The starting design is a 94-residue minibinder set against a peptidyl-prolyl cis-trans isomerase from Spirochaetaceae. Nothing here was measured at the bench: every structure and every outcome comes from computation.

The target sequence: MIAGGDFTILFCMTAVKNTQITIDYTFKTTDGVLLGDSDKNGPFSFILGRGDVVPGLDSRLEGASVGDDLNFVIPADEAYGERREDLVFTVPLERFEGFEGLEPGVRVQSTIGGRPAELTVTEIGDDDVTLDANHPLAGQDIEFTVKVTSVEEVPEHLLNQDQGCGCGGGGCGCGGHGH

The starting binder: SPSKMNLAYQLMAAVNLSVIFNGENAKNGKPYRPIPMKISKEELRELATQYIEVSDDGEEVLEILRDVKENLEDPELRKVAEEAIKLAKKKFGQ

Predicted complex (target, then binder):
């Protein structure tokens, strides 16, 4: 018997729409703020081309192969969207009377008629508090460093399900397209 | 000047606001807490009037203002919301 060794050839290890891709990653703002990495959060898997991740990540991973090392910057309009200044407003500081631990970064919620809105405290002035309804990463260009660790076919019945944002705890996933 | 969206957010925050209890927002372990409403009649009137003024969608404005009224318990604030509803009906073809 011929011990041919490495004549096995792997085919179709390229990421295309409707394949499950798994990546090791680091992502950060372009000014260097670390947003997440797979060393702390584990590898991230998603189905390519279904809106499970921000559009800029989908598009830049299409055509990638297992073992690829990629580095790219995703502009804000292909990530979490541009920042809108009309989503920023103030409320009187006295509304937080009795609340302890008020500081920038605190998340608050408002609801009218079942329409929830999550807001971030961004500034605490002498007489007012600034609230921001933008996504926390709106307006940010995002730098990704990615290693593609697997690409797998997805069974057809799973492709026919509506999946929401598939952002696991990995932190490189869906953004503002989650509505 | 504020957009329609900005003013709608201000109206939403005026009638209810709550801190999300978990993670970093709950450093001392305190439970989720609503933030008390502290809007004056004049502030509510100003917000509602500005919202009506910049909007061109009467159905949407009326929906929001009715929700504002339904979230108010103070009779004086409810009167202000009712005045705003009447103003919106007048502007948008009632």
């Amino acid at each position: 018997m011929i011990a041919g060794g490495d004549f096995t050839i792997l085919f179709c290890m390229t990421a295309v729409k409707n394949t499950q891709i798994t990546i090791d990653y680091t992502f950060k703002t372009t000014d260097g703020v670390l947003l997440g990495d797979s060393d702390k959060n584990g590898p991230f898997s998603f189905i390519l081309g279904r809106g499970d991740v921000v559009p800029g990540l989908d598009s830049r991973l299409e055509g990638a192969s297992v073992g690829d090392d990629l580095n790219f910057v995703i502009p804000a309009d292909e990530a979490y969207g541009e920042r809108r200044e009309d989503l920023v407003f103030t409320v009187p500081l006295e509304r937080f009377e009795g609340f302890e631990g008020l500081e920038p970064g605190v998340r608050v919620q408002s609801t009218i008629g079942g329409r929830p809105a999550e807001l971030t405290v961004t500034e605490i002035g002498d007489d007012d508090v600034t609230l921001d309804a933008n996504h926390p990463l709106a307006g940010q260009d995002i730098e990704f460093t990615v290693k593609v660790t697997s690409v797998e076919e997805v069974p057809e019945h799973l492709l026919n399900q509506d999946q929401g944002c598939g952002c696991g705890g990995g932190g490189c996933g869906c953004g503002g397209h989650g509505h | 000047s504020p957009s329609k969206m900005n003013l709608a957010y201000q109206l939403m925050a005026a009638v209810n606001l709550s801190v999300i209890f978990n993670g970093e927002n709950a450093k001392n372990g305190k439970p989720y807490r609503p933030i008390p409403m502290k809007i004056s009649k004049e502030e509510l009137r100003e917000l509602a009037t500005q919202y009506i003024e910049v909007s061109d969608d009467g159905e949407e404005v009326l929906e929001i203002l009715r929700d504002v009224k339904e979230n108010l318990e103070d009779p004086e604030l409810r009167k202000v919301a009712e005045e705003a509803i009447k103003l919106a009906k007048k502007k948008f073809g009632q």

The binder's first helix lies across the target's Leu87 and Phe89. The loop that follows runs along a target strand, pairing backbones with Arg107 and Gln109, while a later stretch of loop reaches the target's Arg95 and Phe96. Each round alters the incumbent, the best design so far. Changed residues always belong to the binder.

What happens if we change serine 18 to asparagine and isoleucine 39 to aspartate? Both sit in loops, where Ser18 pairs its backbone with the target's Gln109 and Ile39 grazes the target's Arg95. The modelled interaction stays about the same, and the incumbent stands. Asn18 keeps the pairing, probably because these hydrogen bonds do not involve the side chain. Asp39 finds no lasting partner.

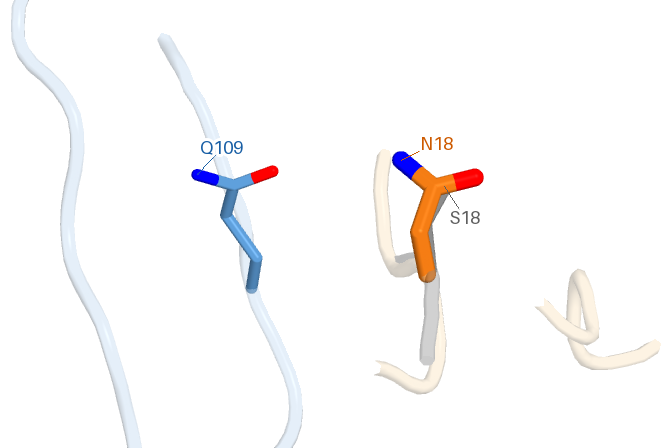
Serine 18 to asparagine beside the target's Gln109, with the old side chain in gray, the new one in orange and target residues in blue. Here and below, any dashes link polar atoms that lie close in one sampled model; the text counts only contacts that most of the models share.

How does the design take serine 3 to tryptophan, valine 19 to alanine and aspartate 67 to glutamate? On the target, Ser3 hydrogen-bonds to Asp86, Val19 rests against Phe99, and Asp67, from the fourth helix, touches Ile112. The variant is a poorer predicted binder and is dropped. It has no reliable placement on the target. Losing a hydrogen bond or shrinking a hydrophobic contact could be responsible, but the three changes cannot be separated.

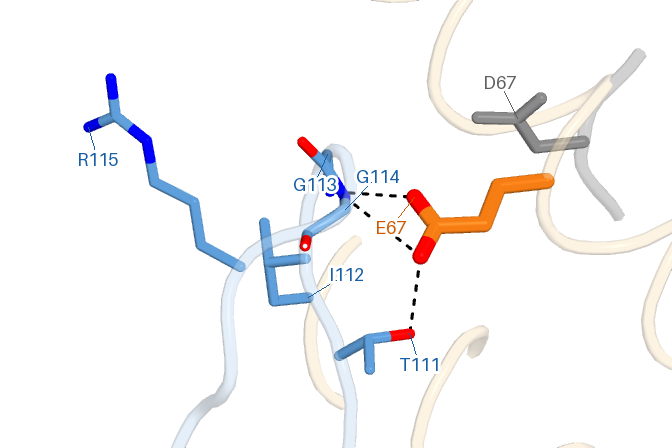
Aspartate 67 to glutamate near the target's Ile112, Gly113 and Arg115.

What about alanine 13 to methionine with serine 18 to proline? Ala13, in the first helix, faces the target's Phe89, and Ser18 pairs with its Gln109. This combination is predicted to be very harmful, with no dependable complex left to inspect. Proline lacks the backbone NH that strand pairing uses, which makes it a natural suspect, though the long methionine might also crowd the interface.

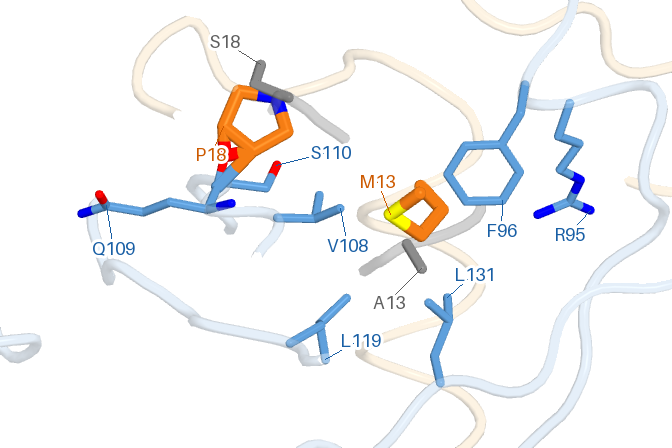
Alanine 13 to methionine and serine 18 to proline, with target residues including Gln109, Leu119 and Leu131.

Does it matter if we change proline 36 to isoleucine and arginine 78 to lysine? Pro36 is a loop residue that just brushes the target's Arg95, while Arg78, in the fifth helix, has no regular contact with the target. The modelled interaction gets stronger, and this design becomes the incumbent.

Neither new side chain adds a contact, but the neighbours shift. The binder's Arg33 now hydrogen-bonds to the backbone of the target's Glu100, and its Ile35 reaches the target's Phe99. Meanwhile, the binder's Asn16 loses hydrogen bonds, and its Lys38 trades a salt bridge with the target's Glu97 for simple packing. Removing proline may let the loop settle differently, although neither change is tested alone.

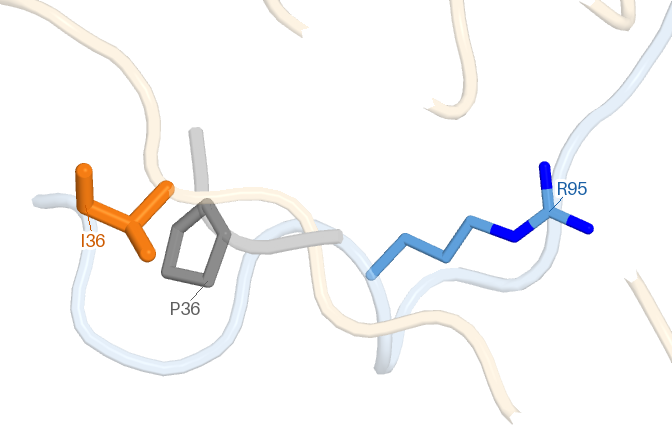
Proline 36 to isoleucine next to the target's Arg95.

What does tyrosine 9 to methionine do by itself? From the first helix, Tyr9 spans the target's Leu87, Phe89, Ala117, Leu119 and Ala133. The variant is predicted to bind far more weakly, so the tyrosine stays. No convincing binding arrangement remains. Methionine is hydrophobic too, but a thin, flexible chain probably cannot cover this broad patch as a flat ring does.

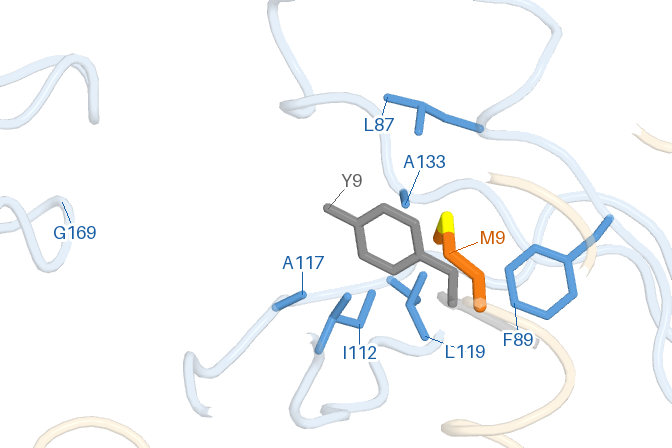
Tyrosine 9 to methionine among the target's Leu87, Phe89, Ala117, Leu119 and Ala133.

What comes of isoleucine 35 to aspartate, lysine 38 to arginine and glutamate 43 to proline? Ile35 lies against the target's Phe96 and Phe99, and Lys38 pairs backbones with its Arg95 and touches its Glu97. Glu43, in the third helix, forms a salt bridge with that same arginine, though it also sits near the target's like-charged Glu94. The result is a much poorer predicted binder and is set aside. Its position on the target is uncertain. Putting a charge against two aromatic rings is one plausible cost, and replacing a salt-bridging helix residue with proline is another.

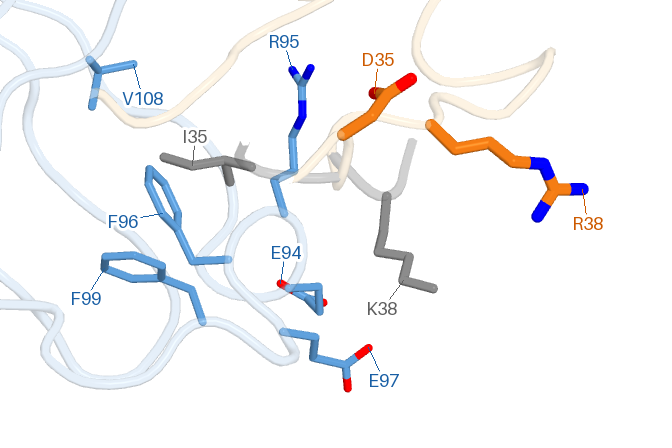
Lysine 38 to arginine and isoleucine 35 to aspartate near the target's Arg95, Phe96, Glu97 and Phe99.

How much difference does one methylene make, in asparagine 6 to glutamine? Asn6, in the first helix, hydrogen-bonds to the target's backbone at Asp86 and Val88. The modelled interaction gets much weaker, and the incumbent is kept. The variant cannot be placed with any certainty. Perhaps, in this particular design, the longer side chain carries its amide past the backbone groups that asparagine meets.

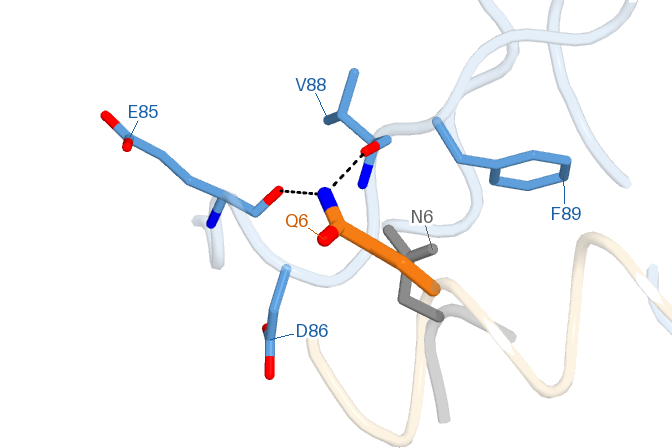
Asparagine 6 to glutamine beside the target's Glu85, Asp86, Val88 and Phe89.

And aspartate 67 to leucine? In the incumbent, Asp67 touches the target's Ile112 and Gly113 and hydrogen-bonds to the glycine's backbone. The change is predicted to be harmful and is not kept. Leu67 touches both residues, but its side chain cannot make the hydrogen bond, which suggests that this spot prefers a polar group. Elsewhere, the binder's Tyr9 slips off the target's Leu119, and its Asn16 regains a bond to the target's Ser110.

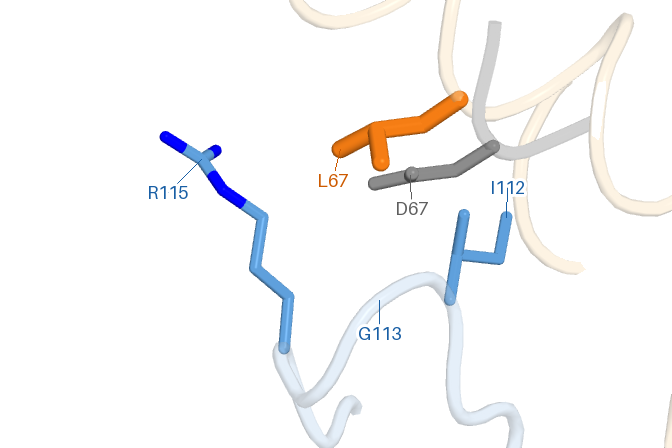
Aspartate 67 to leucine by the target's Ile112, Gly113 and Arg115.

Where do valine 19 to leucine, isoleucine 20 to phenylalanine and lysine 38 to methionine lead? On the target, Val19 meets Phe99 and Val106, and Lys38 meets Arg95 and Glu97. Ile20 pairs backbones with the target's Arg107 and also lies against Val108, Gln109 and Glu118. Together the changes are predicted to be very harmful, and they are discarded. With no trustworthy complex, we can only guess that two bulkier neighbours disturb the strand pairing, or that the lysine's charge is missed.

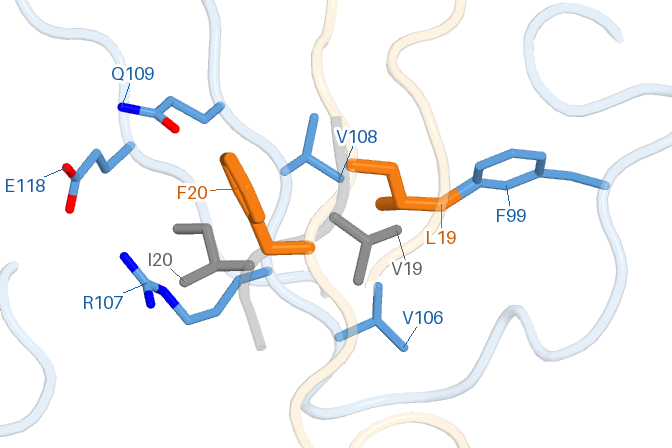
Isoleucine 20 to phenylalanine and valine 19 to leucine along the target's Phe99, Val106, Arg107 and Gln109.

What if we combine serine 3 to methionine with tyrosine 9 to isoleucine? Ser3 hydrogen-bonds to the target's Asp86, and Tyr9 covers the patch around its Phe89. Predicted binding is far weaker, and the incumbent holds. Again no clear docking emerges. The result fits a need for a ring at position 9, although the loss of the serine's hydroxyl may contribute.

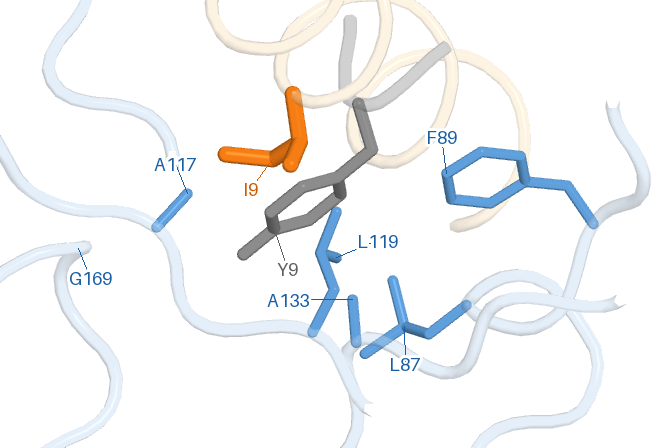
Tyrosine 9 to isoleucine, with the variant laid onto the earlier design's pose, near the target's Leu87, Phe89 and Leu119.

How does alanine 13 to valine fare alone? The alanine's methyl group touches only the target's Phe89. This variant is a better predicted binder and takes over as the incumbent. Val13 keeps that contact and reaches the target's Leu119 and Leu131, so its two extra methyl groups probably fill spare hydrophobic space. The binder's Asn16 also gains hydrogen bonds to the target's Ser110 and Thr111, while its Tyr9 and Lys38 give up contacts with the target's Leu119 and Glu97, respectively.

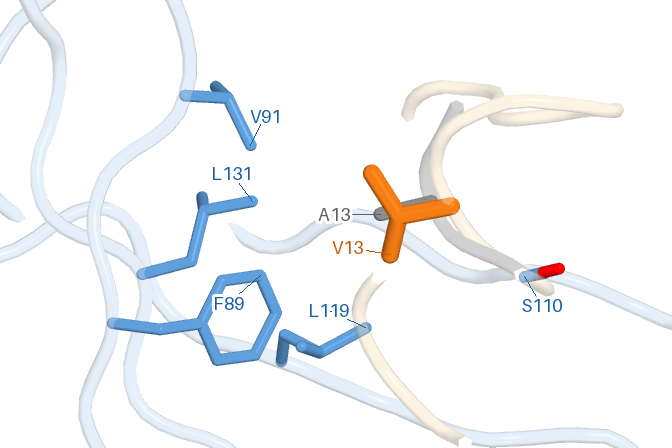
Alanine 13 to valine among the target's Phe89, Leu119 and Leu131.

What follows from isoleucine 20 to methionine and isoleucine 36 to leucine? Ile20 lies along the target's strand from Arg107 to Gln109 and touches its Glu118, while Ile36 only skims its Arg95. The pair is predicted to be harmless but no real gain, so both isoleucines stay. Each replacement makes the same contacts as before, suggesting that these sites accept other aliphatic side chains of similar size.

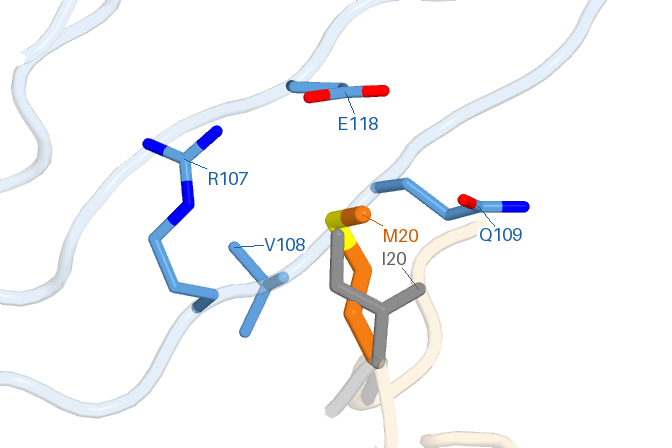
Isoleucine 20 to methionine against the target's Arg107, Val108, Gln109 and Glu118.

What is the effect of methionine 12 to isoleucine, isoleucine 20 to tyrosine and lysine 38 to tryptophan? Met12, in the first helix, touches the target's Ile112 and hydrogen-bonds through its backbone to the target's Ser110. Ile20 holds its place on the strand, and Lys38 now only grazes the target's Arg95. The modelled interaction weakens sharply, and the variant is dropped. It settles nowhere reliably. This is the second large loss involving a ring at position 20, but both also replace Lys38, so the blame remains open.

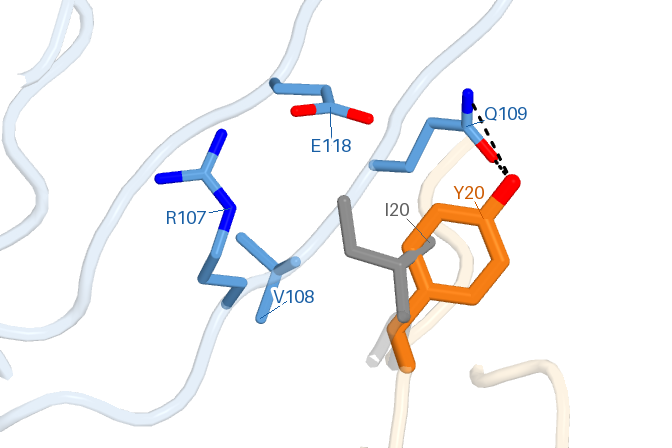
Isoleucine 20 to tyrosine beside the target's Arg107, Val108, Gln109 and Glu118.

How does asparagine 6 to glutamine behave alongside phenylalanine 21 to proline and isoleucine 64 to phenylalanine? Asn6 still bonds to the target's backbone at Asp86 and Val88. Neither Phe21, in a loop, nor Ile64, in the fourth helix, keeps any contact with the target. This design is predicted to bind more tightly and becomes the incumbent.

Gln6 bonds to the target's backbone at Glu85 and Val88 and also touches its Phe89. Pro21 makes no steady contact, and Phe64 just brushes the target's Ile112. The binder's Gln10 gains a hydrogen bond to the backbone of the target's Thr90, and its Tyr32 meets the target's Gln109, while its Ser3 lets go of the target's Asp86. The glutamine that was so costly earlier is now accommodated. Its two companions or the presence of Val13 may be the reason, but the contacts do not say which.

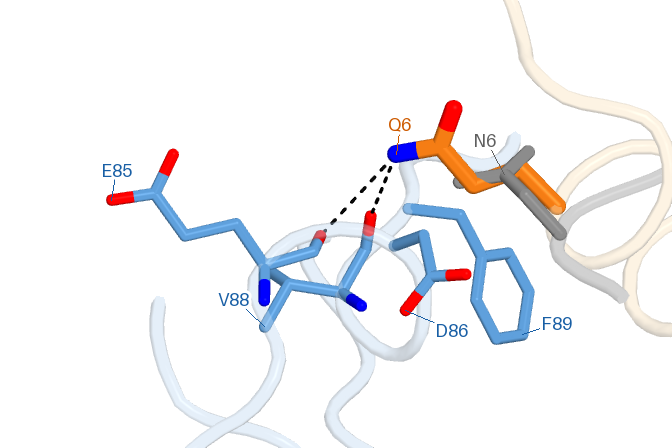
Asparagine 6 to glutamine with the target's Glu85, Asp86, Val88 and Phe89.

What if we return glutamine 6 to asparagine, adding tyrosine 9 to tryptophan and serine 18 to threonine? On the target, Gln6 bonds to Glu85 and Val88, Tyr9 covers Leu87, Phe89, Ala117 and Ala133, and Ser18 pairs with Gln109. The variant is a poorer predicted binder and is not carried forward. Asn6 resumes its old hydrogen bonds, and Thr18 preserves the pairing. Trp9 gains the target's Leu119 but leaves its Leu87, and the binder's Gln10 loses its bond to the target's Thr90. Either the larger ring or the shorter amide could be shifting the helix.

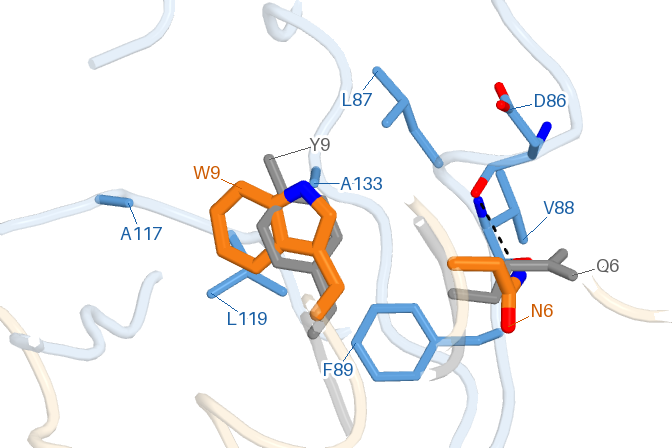
Tyrosine 9 to tryptophan and glutamine 6 to asparagine near the target's Asp86, Leu87, Phe89 and Leu119.

What about glutamine 6 to asparagine with asparagine 16 to leucine? Gln6 holds the target's backbone at Glu85 and Val88, while Asn16, just past the first helix, hydrogen-bonds to the target's Ser110 and Thr111. The modelled interaction gets far weaker, and the incumbent remains. Leu16 keeps only the bond from its own backbone to Ser110, and Asn6 bonds only to the target's Asp86. The binder's Gln10 and Arg33 lose hydrogen bonds too. A hydrophobic side chain probably suits the polar site at position 16 badly, though the change at position 6 may share the blame.

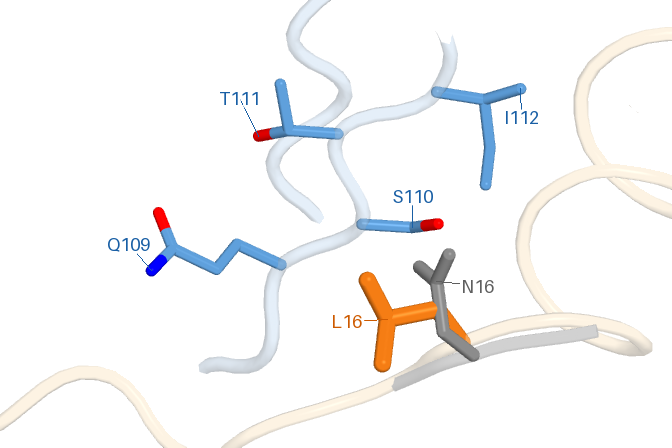
Asparagine 16 to leucine beside the target's Gln109, Ser110, Thr111 and Ile112.

The best design overall therefore carries Gln6, Val13, Pro21, Ile36, Phe64 and Lys78. It is a far better predicted binder than the start, with a confidently modelled interface.

Its sequence: SPSKMQLAYQLMVAVNLSVIPNGENAKNGKPYRPIIMKISKEELRELATQYIEVSDDGEEVLEFLRDVKENLEDPELKKVAEEAIKLAKKKFGQ

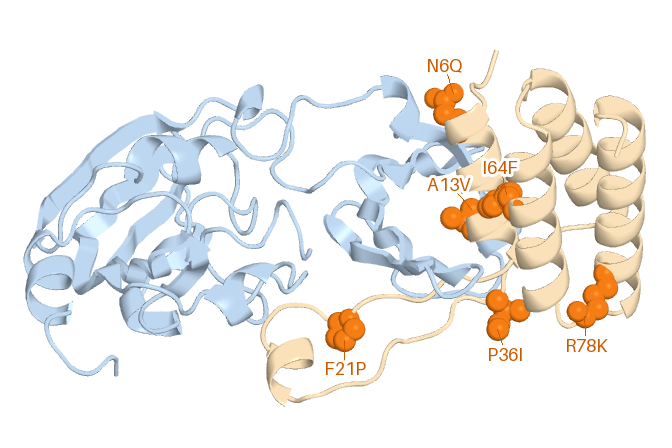
The final complex, with the target in pale blue, the binder in pale orange and the side chains that differ from the start as orange spheres.

So what does this target want? The predictions favor a first helix that covers the hydrophobic patch around the target's Phe89, with tyrosine at binder position 9 and a compact valine at 13. These two have the clearest support, since each position was changed alone. Position 6 uses an amide to bond to the target's backbone, and the preferred length appears to depend on the rest of the design.

Along the target's strand, the predictions favor a polar asparagine at binder position 16, intact backbone pairing at 18 and 20, valine at 19, and isoleucine or methionine at 20. The binder's hydrophobic Ile35 covers the target's Phe96 and Phe99, and its Glu43 and Asp67 end up in salt bridges with the target's Arg95 and Arg115, respectively.

The predictions argue against a non-aromatic side chain at position 9 and against leucine at 67. Proline at 18, leucine at 16, rings at 20, a charge at 35 and replacements for Lys38 also deserve caution, though each was seen only alongside other changes.